# Side-chain swaps in a nanobody designed against a DUF86 protein

The target was a DUF86 domain-containing protein from unclassified Elusimicrobiota.

Target sequence: MLDRERILAKSGELERYLKELDEVFPANIEEYKKIEKKRSCERILQLIIECLIDIAKLFVKNLRLGIPSGENDLLKKLSEAKVLSASSAAALQSMRGFRNILIHDYADVDDALVFKYVMENSGDFDKIRREFLEFLKNGK

Starting nanobody, numbered sequentially rather than by an antibody scheme: QVQLVESGGGLVQAEGSLRLSCLVSGDTISGKRIGWYRQAPGKQREFVARIWLAGFTRYADSVRGRFTISKDNSKKTLYLQMGSLQPEDTAVYYCRLDLLDSYWGQGTQVTVSS

Predicted starting complex, target first:
């Protein structure tokens, strides 16, 4: 049984982070390279991705899709259960890799790559959010 | 190839309304930063409004409350509903789509007569 209240609360949290990113993310790479902007954006991106993963985990648990052997298995279970489309599950998997670079990079993070990633892939944040909410709305 | 085509400009009396459209071809607009800019004669191009993450909108202070930005993702069309128009709103209005590179339309003229 889906815990609708908890999933909706997490979705509200995600909306707040998306609003924060929308407000602070600069128009160009030169403004992004300012340390204050860079650090704010990196933290908000990490929080967005972590929130998406947390919602994914709630669906796996609530739908009793089994204990995932890892986060890759988590996303496979959601795609097979049609909580996410295959393309959205793949996008979330890519986001996990991106988040790990932001957190655990043993070398300096390339500012141009982060800026490019956001400008080209930010649509996936909203798409995944909408797919989660659509499943919740139409689910049993 | 991304292309943006504005339409809906024209001549309107002060306090009137216009609705601008921007048709995007060559890419989707869902989740992407897309908006309107304008350039009055002898002035620099200035921000008007945009819509981006989760549908959140931003407006220049000069148009807040009078203009409304919206979009239709399935029609790949961005809109600007302009109300309570004043002569200082006279400008060429441009649609802009932000990816790594910025893409601009050719512009549509809005002229507000007193």

Every structure and binding outcome here came from computation, and nothing was measured.

1. Swapping the nanobody's glycine 31 to proline and arginine 33 to leucine, both in CDR1, was predicted to be severely damaging. Arg33 had hydrogen-bonded to the backbone of target Pro26 and lain against target Met119, whereas Gly31 had only grazed the surface. The mutant could not be placed reliably. Leucine cannot make that bond and proline restricts a loop, so either swap may have been responsible.

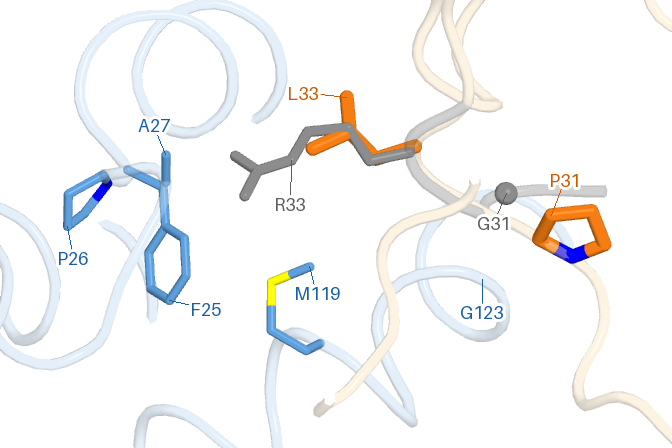
Glycine 31 to proline and arginine 33 to leucine, overlaid on the parent's pose, with old side chains gray, new ones orange and target Pro26, Met119 and Gly123 blue. Each close-up shows one of several predicted models, with close polar atoms joined by dashes; the text counts only contacts that most of the models share.

2. Serine 30 to aspartate in CDR1, with leucine 100 to tyrosine in CDR3, gave a predicted gain. Ser30 had scarcely reached target Arg130, but Asp30 formed a salt bridge with it. Tyr100 kept leucine's contact with target Lys116 and extended to target Phe115 and Glu120. Either the charge pairing or the broader ring could have helped, and both swaps entered the parent sequence.

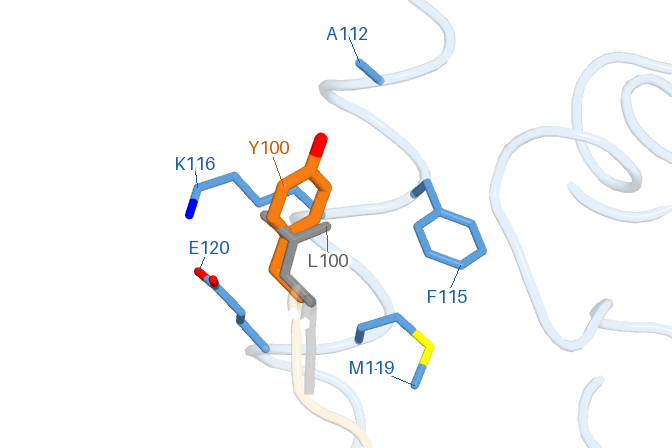
Leucine 100 to tyrosine, beside target Phe115, Lys116 and Glu120.

3. In CDR2, arginine 50 to tyrosine and alanine 54 to tryptophan brought a large predicted loss. Arg50 had held target Asp22 through a salt bridge and a hydrogen bond to its backbone, while Ala54 had lightly touched target Leu18 and Asp126. No dependable complex emerged, perhaps because of the lost charge, the added bulk or both.

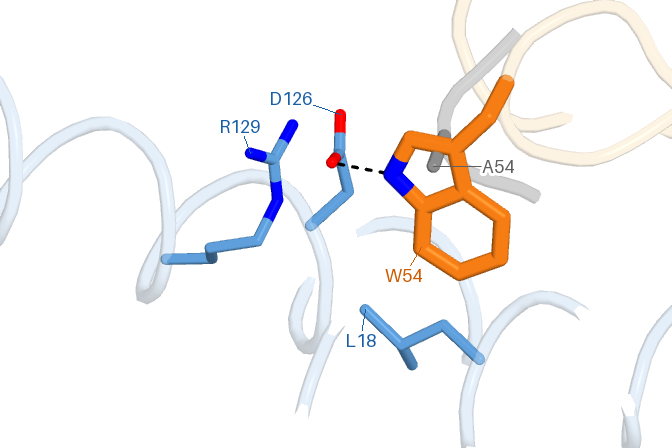
Alanine 54 to tryptophan, near target Leu18, Asp126 and Arg129.

4. Leucine 53 to phenylalanine, also in CDR2, was predicted to be damaging. The ring kept leucine's contacts with target Leu21, Asp22 and Ser122 and added target Leu18, but the hydrogen bond from the binder's backbone to target Asp22 disappeared. The larger side chain may have nudged the loop out of bonding position.

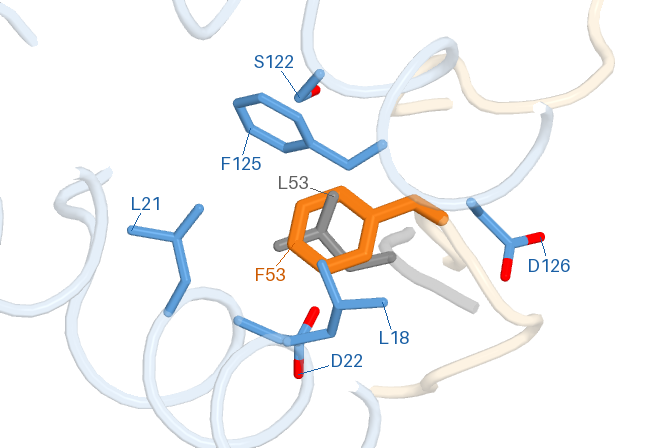
Leucine 53 to phenylalanine, among target Leu18, Leu21, Asp22 and Ser122.

5. A large predicted loss followed the swap of tyrosine 100 to aspartate. Packing against target Phe115 and Lys116 vanished, and the new carboxylate sat close to target Glu120. Repulsion between like charges probably compounded the removal of the ring.

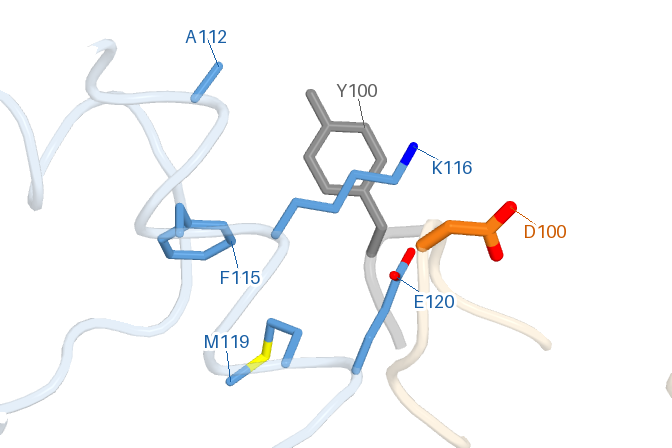
Tyrosine 100 to aspartate, with target Phe115, Lys116 and Glu120.

6. Lysine 32 to arginine in CDR1 was predicted to be advantageous and joined the parent sequence. Lysine had made no lasting contact, whereas arginine hydrogen-bonded to the backbone of target Glu120, plausibly through its longer reach. Binder Ala54 and Leu99 also settled against target Asp126 and Glu120, respectively, although binder Trp52 lost its hold on target Ser122.

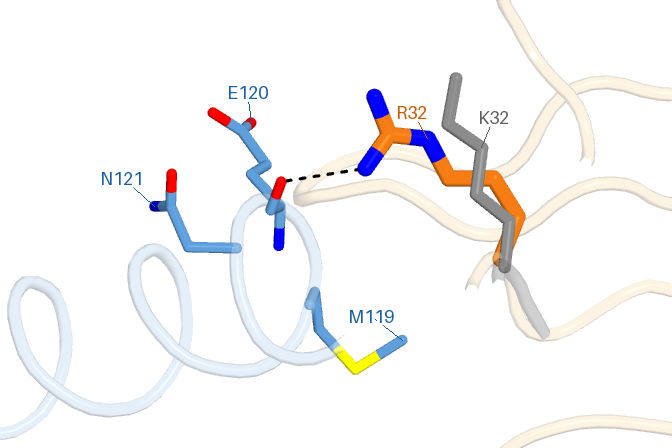
Lysine 32 to arginine, next to target Met119, Glu120 and Asn121.

7. The mutant combining arginine 32 to asparagine, arginine 50 to tyrosine, leucine 53 to methionine and phenylalanine 56 to tyrosine showed a steep predicted loss. The arginines had bonded to target Glu120 and Asp22, and Leu53 and Phe56 had covered the target helix from Leu18 to Asp22. With the mutant's placement uncertain, no single swap could be blamed.

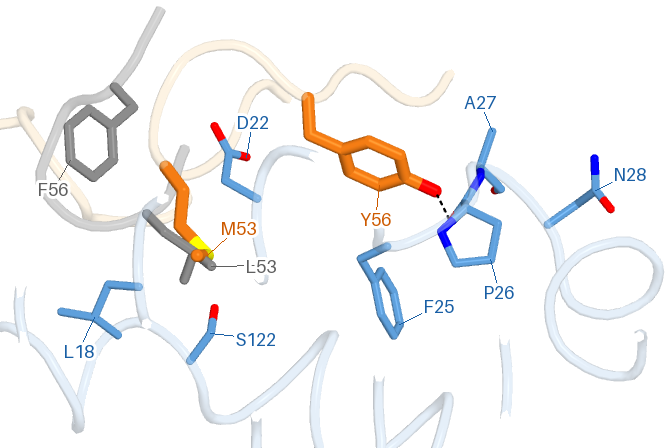
Leucine 53 to methionine and phenylalanine 56 to tyrosine, with target Leu18, Asp22 and Phe25.

8. Alanine 54 to serine and arginine 58 to lysine, both in CDR2, were together predicted to be strongly damaging. Ser54 gained a hydrogen bond to target Asp126, position 58 stayed peripheral, and binder Trp52 recovered its bond to target Ser122. However, the backbone of binder Leu53 lost its bond to target Asp22. That may have mattered, but the contacts did not fully explain so large a drop.

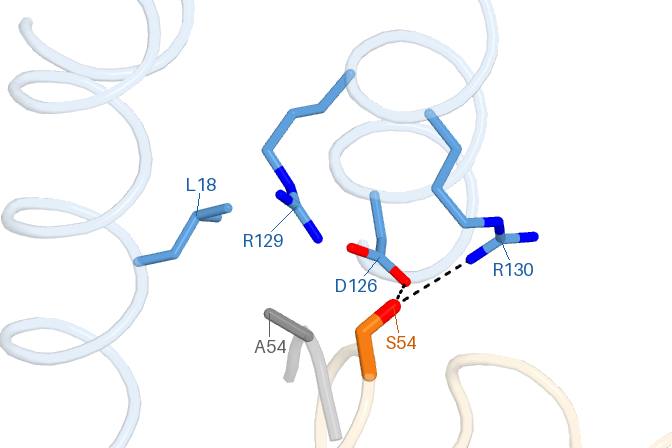
Alanine 54 to serine, near target Leu18, Asp126 and Arg129.

9. Tyrosine 100 to isoleucine produced a large predicted loss. Isoleucine still touched target Lys116, but contact with target Phe115 and a backbone hydrogen bond to target Glu120 were gone. Elsewhere, binder Arg33 and Trp52 left target Met119, and binder Leu53 lost its bond to target Asp22. A new salt bridge from binder Arg58 to target Glu23 did not compensate. Hydrophobicity alone seemed insufficient at position 100.

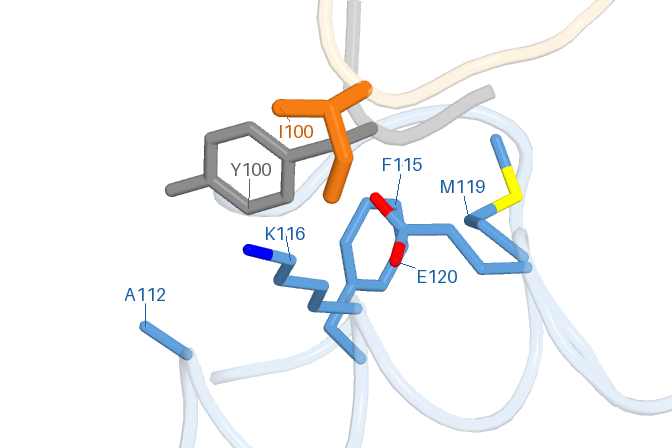
Tyrosine 100 to isoleucine, beside target Phe115, Lys116 and Met119.

10. Serine 102 to proline in CDR3 was predicted to be highly damaging. Serine had made no consistent contact with the target, and the mutant had no trustworthy pose, so contacts offered no explanation. Proline may have altered the loop carrying Tyr100.

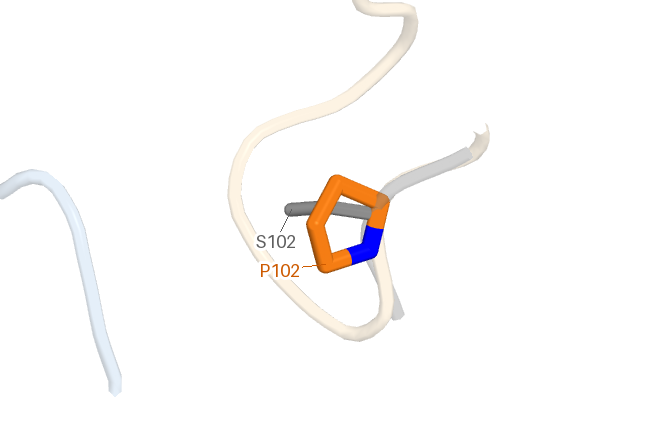
Serine 102 to proline, overlaid on the parent's pose, with no target residue near enough to draw.

11. Arginine 32 to glycine, leucine 53 to lysine, arginine 96 to lysine and tyrosine 100 to histidine together caused a heavy predicted loss. The complex could not be modelled with confidence. Arg96 in CDR3 had only brushed target Ala27, but the other swaps removed the side chain bonded to target Glu120, put a charge where leucine had met target Leu21, and shrank the ring beside target Phe115. Any could have contributed.

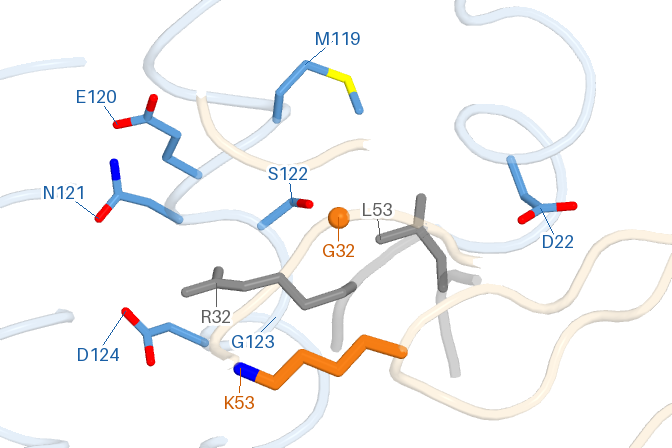
Leucine 53 to lysine and arginine 32 to glycine, overlaid on the parent's pose, with target Asp22, Glu120 and Ser122.

12. For arginine 58 to aspartate, the predicted loss was large. Arginine had only skimmed target Asp22 and Glu23, yet the mutant found no convincing placement. A negative charge facing these acidic residues was probably repelled, since electrostatic forces do not require close packing.

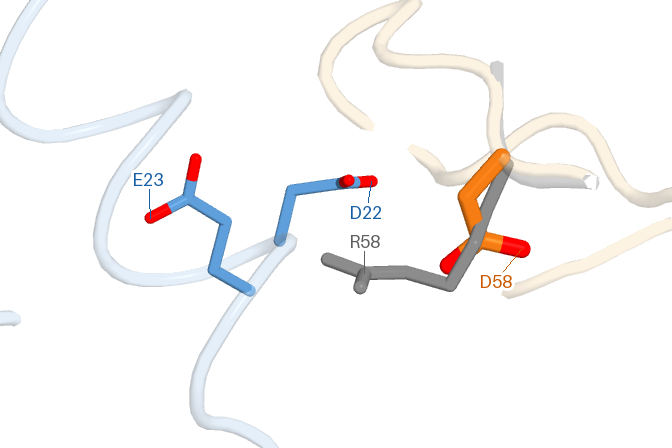
Arginine 58 to aspartate, overlaid on the parent's pose, near target Asp22 and Glu23.

13. Pairing arginine 50 to lysine with phenylalanine 56 to methionine was predicted to be very damaging. Despite keeping its charge, Lys50 made neither the salt bridge nor the hydrogen bond to target Asp22. Met56 retained target Lys19 and Asp22 but lost target Leu18. The geometry of arginine's guanidinium group appeared to matter, although its effect was not isolated.

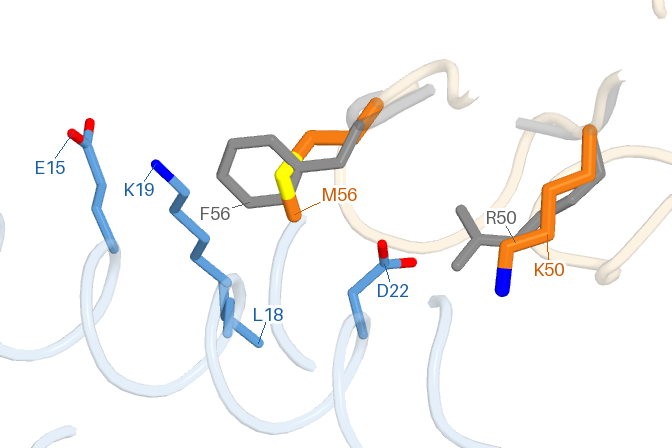
Arginine 50 to lysine and phenylalanine 56 to methionine, with target Leu18, Lys19 and Asp22.

14. The mutant combining alanine 54 to methionine, glycine 55 to aspartate, aspartate 101 to proline and serine 102 to proline showed a predicted gain and became the parent sequence. Where alanine had rested on target Asp126, the long, flexible methionine reached target Glu15, Leu18 and Arg129. The other swapped positions made no persistent contact before or after. Binder Trp52 regained target Ser122 and binder Tyr100 reached target Ile29, while some packing on target Met119 and Leu18 was lost. Met54 was a plausible contributor but was never tested alone. Pro102, predicted to be damaging by itself, was tolerated here, perhaps because neighboring Pro101 reshaped the loop.

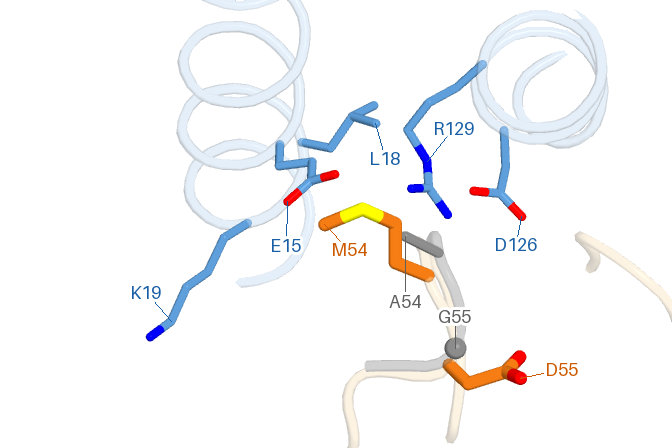
Alanine 54 to methionine and glycine 55 to aspartate, near target Glu15, Leu18 and Arg129.

15. Arginine 33 to isoleucine, arginine 50 to tyrosine, methionine 54 to valine and tyrosine 100 to glycine led to a severe predicted loss. The arginines had bonded to target Phe25, Pro26 and Asp22, while Met54 and Tyr100 had supplied broad packing. Removing so much together probably explained why no reliable complex was obtained.

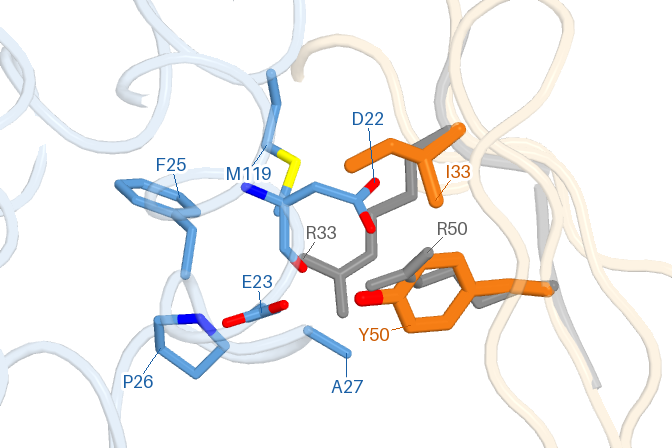
Arginine 33 to isoleucine and arginine 50 to tyrosine, overlaid on the parent's pose, with target Asp22, Phe25 and Pro26.

16. Arginine 33 to isoleucine with methionine 54 to glutamate was predicted to be sharply damaging. The mutant's position on the target was unresolved. Isoleucine's side chain could not replace arginine's hydrogen bonds to the backbone of target Phe25 and Pro26, and glutamate may have been poorly suited to target Glu15 and Leu18. The effects could not be separated.

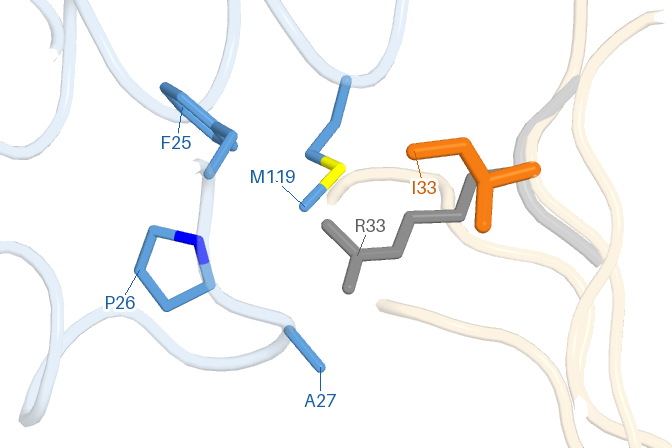
Arginine 33 to isoleucine, overlaid on the parent's pose, beside target Phe25, Pro26, Ala27 and Met119.

The best design was mutant 14, which also carried the swaps from mutants 2 and 6. It showed a large predicted gain over the starting nanobody, and its interface was modelled with confidence.

Final sequence: QVQLVESGGGLVQAEGSLRLSCLVSGDTIDGRRIGWYRQAPGKQREFVARIWLMDFTRYADSVRGRFTISKDNSKKTLYLQMGSLQPEDTAVYYCRLDLYPPYWGQGTQVTVSS

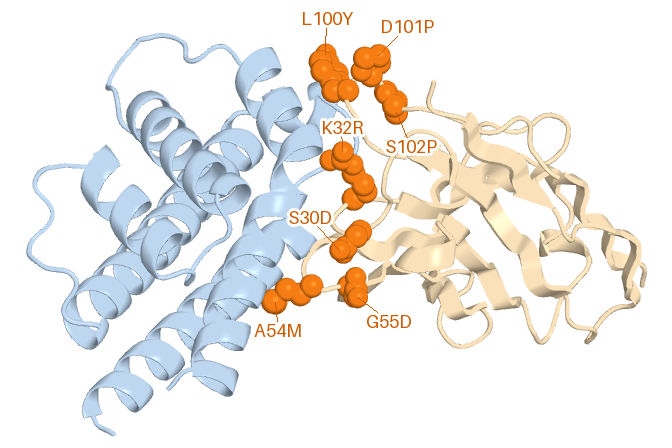
The final complex, with the target pale blue, the nanobody pale orange and side chains that differ from the start as orange spheres.

The predictions favored a binder built around target Asp22, with binder Arg50 supplying a salt bridge, Leu53 a backbone hydrogen bond, and Trp52 and Phe56 aromatic packing. They also favored arginines at binder positions 32 and 33 to bond to exposed target backbone, and tyrosine at 100 to cover target Phe115 and Lys116. Single swaps supported Arg32, Leu53 and Tyr100 most directly. An acidic residue at 30 facing target Arg130 and a long nonpolar one at 54 facing target Leu18 accompanied predicted gains, though only in combinations.

The changes to avoid, by these predictions, were negative charge at binder positions 58 and 100, a bulky ring at 53, a smaller side chain in place of Tyr100, and proline at 102 on its own. Every mutant that replaced Arg33 or Arg50 was predicted to be damaging, although each carried other swaps. Added contacts never yielded a predicted gain when the backbone bond from binder position 53 to target Asp22 was lost.